Nanobody variants against orotate phosphoribosyltransferase

The target was orotate phosphoribosyltransferase from Gammaproteobacteria: MTDARAGVNDFIRAMLEREALLFGDFVLKSGRKSPYFFNLGAVADGAGHDAVGRAYAKEVMGLPVRPDVLFGPAYKGIPLAVATAVALEANYGINIGAAFNRKEAKAHGEGGTLVGASMQGRKVAIVDDVVTDGAAKREAHEIITAAGGTVVGIVLALDRQEPSTDRGETAVSALHRDLDVPVRCVANLDDVIAFLASDGGFENERRRLLAHRTRNRIRGVRGGDPCGRP

The starting binder was this nanobody, numbered sequentially rather than by an antibody scheme: DVQLVESGGGLVQPGGSLRLSCAASGFTLRLFRSGWFRQAPGKEREFIGAIGPFSDKTYYEVSEKGRFTISRDNSKNTLYLQMNSLRPEDTAVYYCAAMYYVFGELLSAYWGQGTLVTVSS

Folding the sequences together gives this model.
């Protein structure tokens, strides 16, 4: 088992223990049925935030262009940006900036207020949990650009590797196409399936995930991962 | 094809012991918060305790004097409830459940059909 596989397996285990990764019969916000569900919001303890921060830091180091600032869109991205920045300092000796926005009610059409490191003239990576329709990530890109920053990458928790648009591409692929920036994910569906195979005793869940992948296979996409993973 | 089947209920004298089993099929019990509930005649269903997902941590609501113990055998995909020092007020239908919680709220659950425990002389 390579160090990369071990790290992804540790992340998946931490998510299972915290009920951030679930198996069963779910109906997603999109109305689609799914044999699994992922919600990084279930991570609620220091050890969990530490594990997430280390996993994200590793993915940030994998970006083609190293950012100067991490931007975490409110609300779930805020603890991510901080945890990732701490892990980059602790594990890589990189003292990266962290920034985020507030979600304020727009009584008179005003956007959120920026908090943290200045993004003016800086390379910025977005950190966030998952992508469903990409709207929040596109909004984050606009906020960063308006602040004078340049988005050099996006790091997400999970790529579901299934069609999510009328074009039959994944939400991650659509985000990459729309924003023209690299997107990296800590894990993808194939990683979850491999984890279930390696730990034994999860044949029912593995079979359901494999069937789900077959029903939702992306035509013409083989081996390549829009998250930049080999 | 998802099923939980409780067994081991029956009639027992006060002070006695009983071990309940809950066999899961069609899914892996270890991935869920798995636990026991009971419902006495004319009362609301009450939580007894559970084992966390992918963990051996146990949690008990009704653990006065440690009379009840929950365990899980992953090789048999089976949850257990060991009940000691039984009292007539323990008379109830006992249910096994495999559950997921998000922010303290039940997201989904699989339930067994229940097994009756009667504590009487």
């Amino acid at each position: 088992m390579t160090d990369a596989r071990a790290g992804v397996n540790d992340f998946i285990r931490a998510m299972l223990e915290r009920e951030a990764l679930l198996f069963g019969d779910f109906v997603l916000k999109s109305g689609r049925k799914s044999p699994y569900f992922f919600n990084l919001g279930a991570v609620a303890d220091g050890a969990g935030h530490d594990a997430v921060g280390r996993a994200y830091a590793k993915e940030v180091m994998g970006l083609p262009v190293r950012p100067d600032v991490l931007f975490g869109p409110a609300y779930k991205g805020i603890p991510l940006a901080v945890a990732t920045a701490v892990a980059l300092e602790a594990n890589y000796g990189i003292n990266i900036g962290a920034a985020f926005n507030r979600k304020e009610a727009k009584a008179h059409g005003e956007g959120g207020t920026l908090v943290g490191a200045s993004m003016q003239g800086r390379k910025v990576a977005i950190v966030d949990d998952v992508v469903t329709d990409g709207a929040a990530k596109r909004e984050a890109h606009e906020i960063i650009t308006a602040a004078g920053g340049t988005v050099v990458g996006i790091v997400l928790a999970l790529d579901r590797q299934e069609p999510s648009t009328d074009r039959g591409e994944t939400a991650v692929s659509a985000l990459h196409r729309d924003l023209d920036v690299p997107v990296r994910c800590v894990a993808n569906l194939d990683d979850v399936i491999a984890f279930l195979a390696s730990d034994g005793g999860f044949e029912n869940e593995r079979r359901r995930l494999l069937a789900h992948r077959t029903r939702n296979r992306i035509r013409g996409v083989r081996g390549g991962d829009p998250c930049g993973r080999p | 094809d998802v099923q939980l089947v409780e067994s081991g209920g029956g009639l027992v004298q006060p002070g006695g012991s009983l071990r309940l089993s809950c066999a899961a099929s069609g899914f892996t019990l270890r991935l869920f918060r798995s636990g026991w509930f009971r419902q006495a005649p004319g009362k609301e269903r009450e939580f007894i305790g559970a084992i966390g997902p992918f963990s051996d941590k146990t949690y008990y609501e009704v653990s006065e004097k440690g009379r009840f113990t929950i365990s899980r055998d992953n090789s048999k995909n089976t949850l257990y409830l060991q009940m000691n020092s039984l009292r007539p007020e323990d008379t109830a239908v006992y249910y096994c459940a495999a559950m997921y919680y998000v922010f303290g709220e039940l997201l989904s659950a699989y339930w067994g059909q229940g097994t009756l425990v009667t504590v009487s002389s």

All structures and outcomes described here were computed, and none was measured.

The first variant carried T28S in the binder's CDR1 loop, where Thr28 rested on target Phe202 and hydrogen-bonded to target Glu205 and the Gly201 backbone. In this variant, the predicted interaction was strengthened, and it became the parent, the design on which further substitutions were made. Ser28 kept the Phe202 contact and a backbone hydrogen bond to Glu205 but lost the side-chain bonds. The contacts did not explain the gain, though shedding a methyl group may have eased a tight fit.

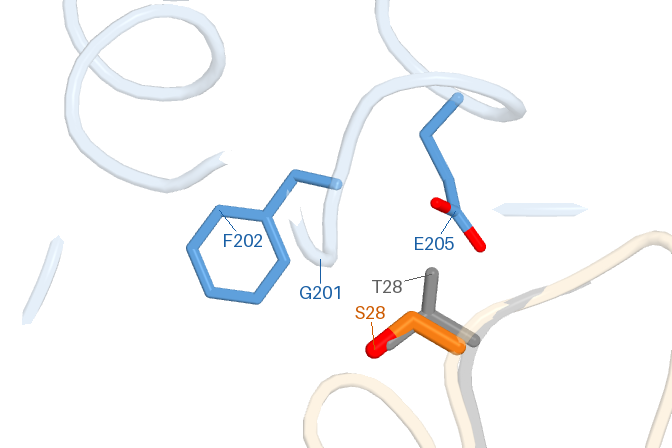
T28S beside target Gly201, Phe202 and Glu205, with the old side chain gray, the new one orange and target residues blue. Only one of the repeated predictions is pictured each time, with dashes for its possible hydrogen bonds; the description keeps to bonds found in a majority of the models.

L31V shortened binder Leu31, which lay against target Leu16, Phe23, Phe202 and Glu205. Introducing it sharply lowered the predicted affinity, and the parent was kept. No reliable pose emerged, but valine was plausibly too short to fill this largely hydrophobic site.

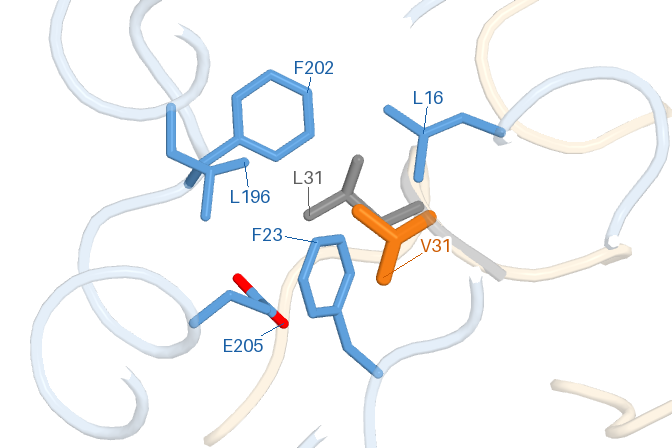
L31V among target Leu16, Phe23, Leu196, Phe202 and Glu205.

S28G removed the side chain of binder Ser28, which touched target Phe202. Following this substitution, the binder was predicted to bind far more weakly, so serine stayed. Gly28 retained the backbone bond to target Glu205 but lost the Phe202 contact, and binder Gly26 lost its backbone hydrogen bond to target Arg208. Glycine may have loosened the loop.

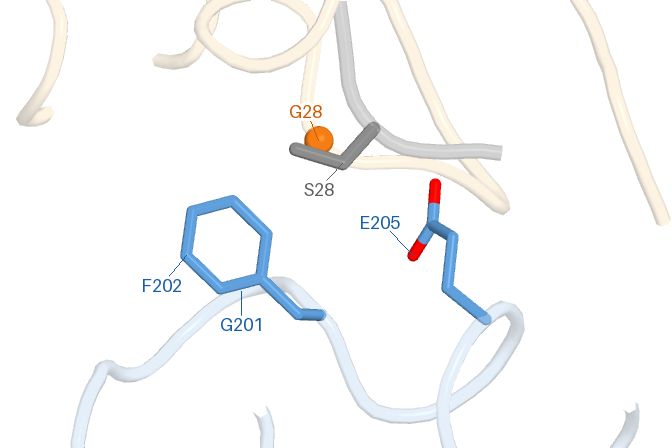
S28G beside target Gly201, Phe202 and Glu205.

F54M replaced the binder's Phe54 in CDR2, whose ring contacted target Arg13, Glu17, Phe195 and Phe202. In the F54M variant, the modelled interaction was strengthened, making it the new parent. Met54 exchanged the Glu17 contact for one with target Leu16 and kept the others. A flexible nonpolar chain probably fitted this surface better than a rigid ring.

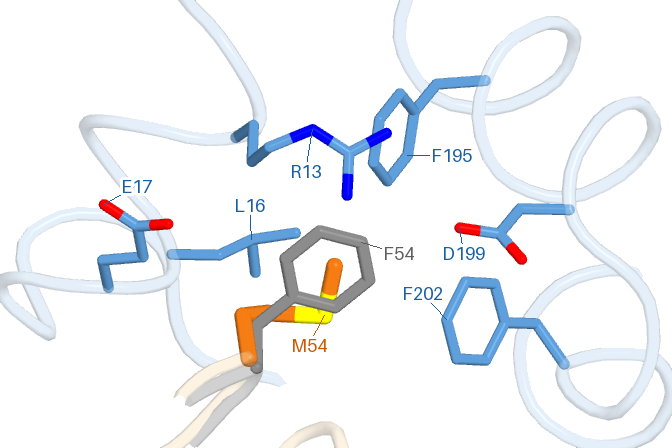
F54M among target Arg13, Leu16, Glu17, Phe195 and Phe202.

S28V changed binder Ser28, which in this parent made only its backbone bond to target Glu205. Introducing valine greatly lowered the expected affinity, and it was not retained. The complex could not be modelled with confidence. Valine branches like threonine but lacks a hydroxyl, so it may have crowded the site with no polar compensation.

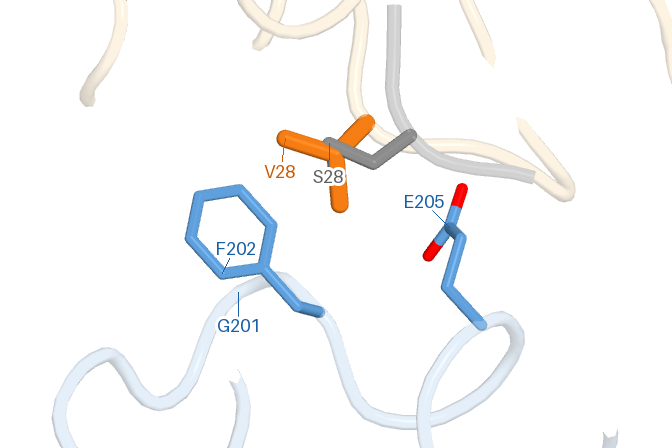
S28V beside target Gly201, Phe202 and Glu205.

L31I moved the branch point of binder Leu31, still seated against target Leu16, Phe23, Phe202 and Glu205. Following L31I, the binder was computed to bind more weakly, and leucine stayed. Ile31 no longer reached Leu16, and binder Tyr100 lost contact with target Gly24, although binder Ser28 gained hydrogen bonds. Together with the valine result, this suggested that the site needed leucine's shape as well as its hydrophobicity.

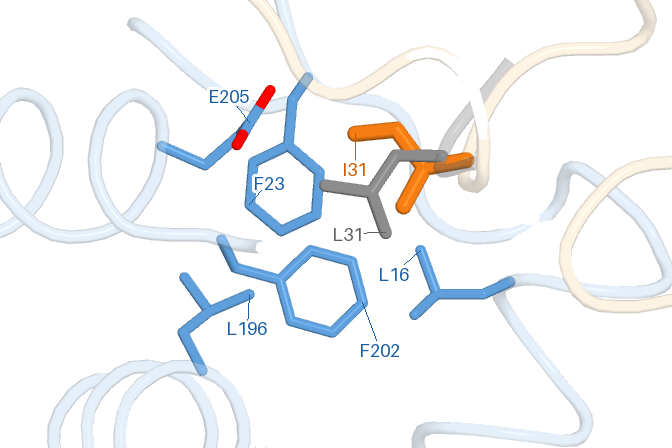
L31I among target Leu16, Phe23, Leu196, Phe202 and Glu205.

M54S put a small polar residue in place of binder Met54, which touched target Arg13, Leu16, Phe195 and Phe202. In this variant, the predicted interaction was greatly weakened, and the parent stood. Ser54 reached only Leu16, and new hydrogen bonds from binder Ser28 apparently could not repay the lost nonpolar contact.

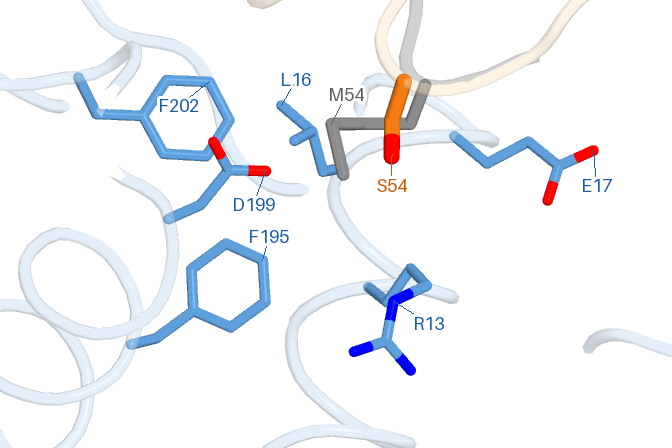
M54S among target Arg13, Leu16, Phe195 and Phe202.

F27V altered binder Phe27, a CDR1 residue that only grazed target Asn204, Glu205 and Arg208. Introducing it kept the predicted affinity about level, and it was not carried forward. Val27 was just as peripheral, which probably explained the tolerance. Binder Ser28 gained hydrogen bonds to target Gly201 and Glu205 without evident benefit.

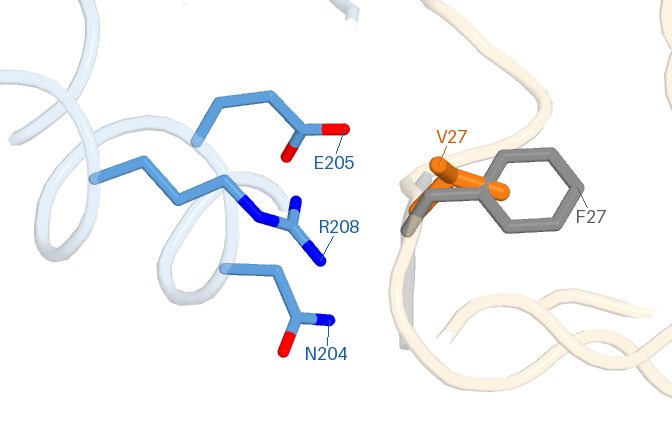
F27V near target Asn204, Glu205 and Arg208.

Y101F removed the hydroxyl of binder Tyr101 in CDR3, which made only glancing contact with target Glu19. Following Y101F, the binder was expected to bind about as strongly as before, and the parent was unchanged. Phe101 likewise skimmed Glu19, while binder Tyr100 gained contact with target Phe23. The hydroxyl seemed to contribute little.

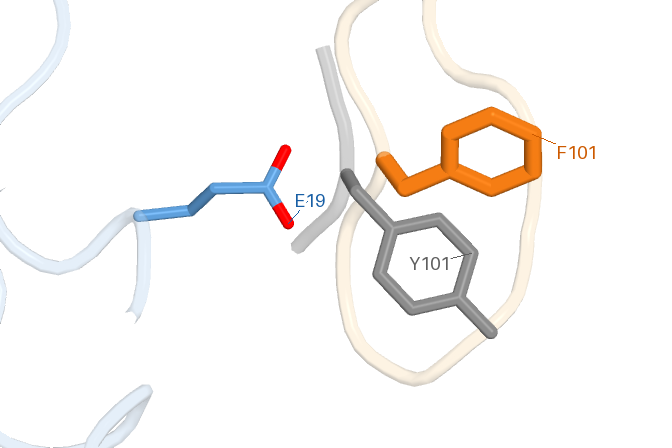
Y101F near target Glu19.

F103Q exchanged binder Phe103, a CDR3 residue resting on target Asn39, for glutamine. In this variant, the computed interaction was roughly preserved, and the parent was kept. Gln103 made no steady contact. Binder Tyr100 shifted from target Gly24 and Phe26 to Glu19 and Leu22, and binder Arg33 lost its packing against Glu19. The Asn39 contact appeared dispensable.

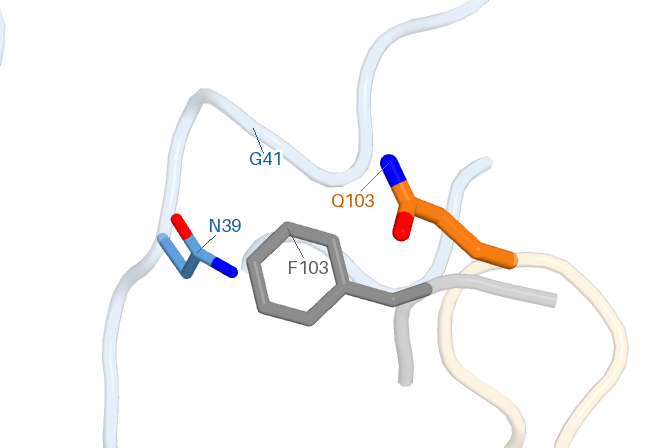
F103Q near target Asn39 and Gly41.

R33Y replaced binder Arg33 in CDR1, which lay against target Glu19 and formed a salt bridge with it. Introducing tyrosine lowered the predicted affinity steeply, so arginine stayed. No dependable pose was obtained. Loss of the charge pair was the likely cause, though the bulky ring could also have interfered.

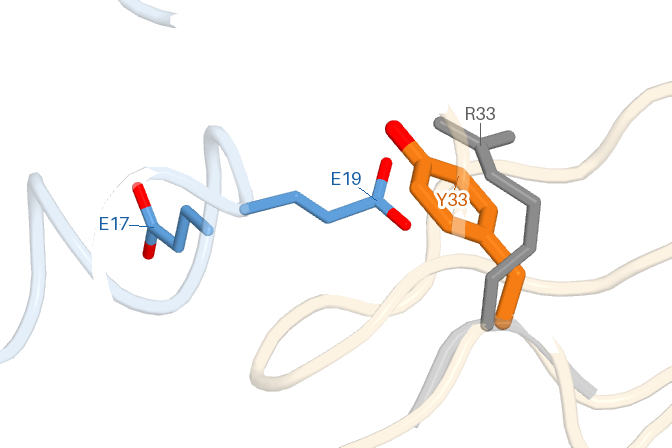
R33Y, laid onto the earlier design's pose, near target Glu17 and Glu19.

Y100D placed a carboxylate in CDR3, where binder Tyr100 touched target Gly24 and Phe26. Following Y100D, the binder was predicted to bind more weakly, and the variant was set aside. Asp100 contacted target Leu22 and Phe26, binder Leu107 also reached Phe26, and binder Ser28 gained hydrogen bonds. The cost of stripping water from a charge beside nonpolar residues may have outweighed these additions.

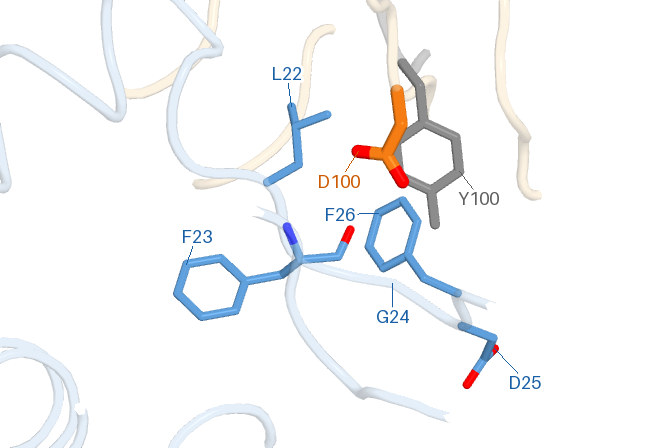
Y100D beside target Leu22, Phe23, Gly24, Asp25 and Phe26.

Y100N put a neutral amide in place of the same binder tyrosine, next to target Gly24 and Phe26. In the Y100N variant, the modelled interaction was strengthened, and it became the parent. Asn100 lay against target Leu22 and hydrogen-bonded to the backbone of target Phe23, while binder Leu107 met Phe26. Because aspartate had also allowed that Leu107 contact, the advantage more likely came from the amide, which is uncharged and can donate a hydrogen bond.

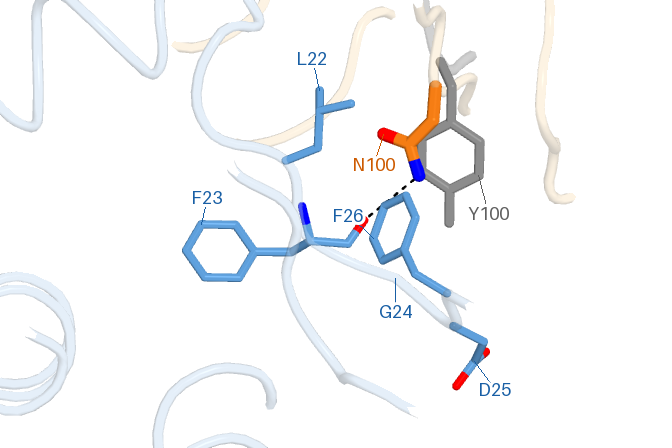
Y100N beside target Leu22, Phe23, Gly24, Asp25 and Phe26.

F103Y added a hydroxyl to binder Phe103, which still touched target Asn39. Introducing it left the expected affinity about the same, and phenylalanine was retained. Tyr103 hydrogen-bonded to Asn39 and contacted target Gly41. The new bond may merely have replaced bonds to water.

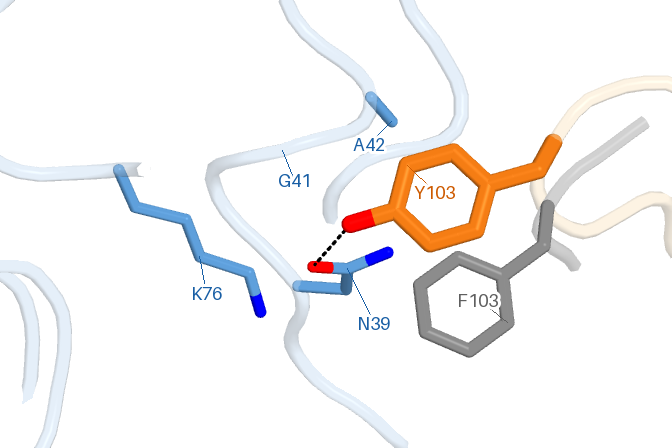
F103Y near target Asn39, Gly41, Ala42 and Lys76.

M54K brought a positive charge to the site of binder Met54, which in this parent contacted target Leu16 and Phe202. Following M54K, the binder was computed to bind far more weakly, and methionine stayed. Lys54 only brushed target Leu16 and Glu17. Despite some new contacts elsewhere, binder Leu31 lost target Leu16 and Phe23, and binder Gly26 lost its bond to target Arg208. The charge probably resisted burial and unsettled the neighbouring interface.

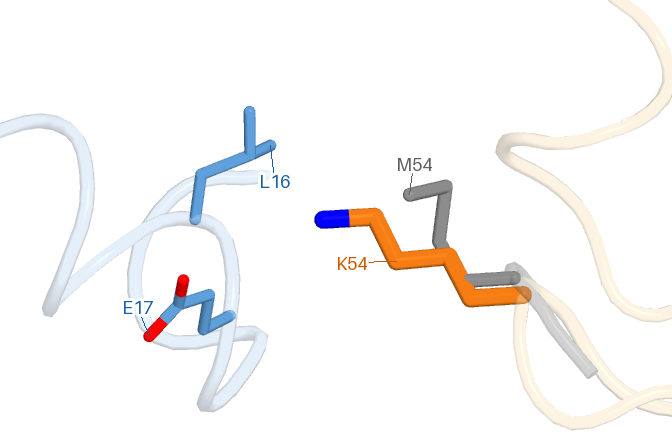
M54K near target Leu16 and Glu17, with the old binder laid onto the new pose.

The best design, T28S+F54M+Y100N, had a confidently modelled interface and was predicted to bind far more strongly than the start: DVQLVESGGGLVQPGGSLRLSCAASGFSLRLFRSGWFRQAPGKEREFIGAIGPMSDKTYYEVSEKGRFTISRDNSKNTLYLQMNSLRPEDTAVYYCAAMNYVFGELLSAYWGQGTLVTVSS

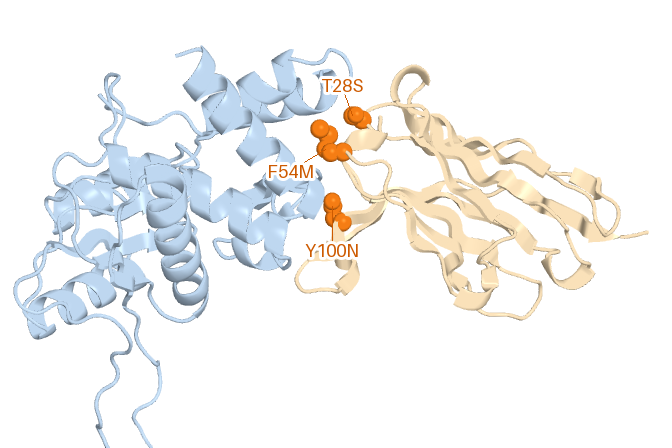
The final complex, with the target pale blue, the binder pale orange and side chains that differ from the start as orange spheres.

Overall, the predictions favored a binder that covered the target's hydrophobic patch of Leu16, Phe23 and Phe202 with leucine at position 31 and flexible, nonpolar methionine at 54. Around this core, they favored a small serine at 28, arginine at 33 to pair with target Glu19, and neutral asparagine at 100 to bond with the target's Phe23 backbone. Salt bridges from binder Asp1 and Arg30 to target Arg208 and Asp199, respectively, were present but untested, while binder positions 27, 101 and 103 tolerated the substitutions tried. The predictions disfavored valine or isoleucine at 31, glycine or valine at 28, a small polar or positively charged residue at 54, tyrosine at 33, and a negative charge at 100.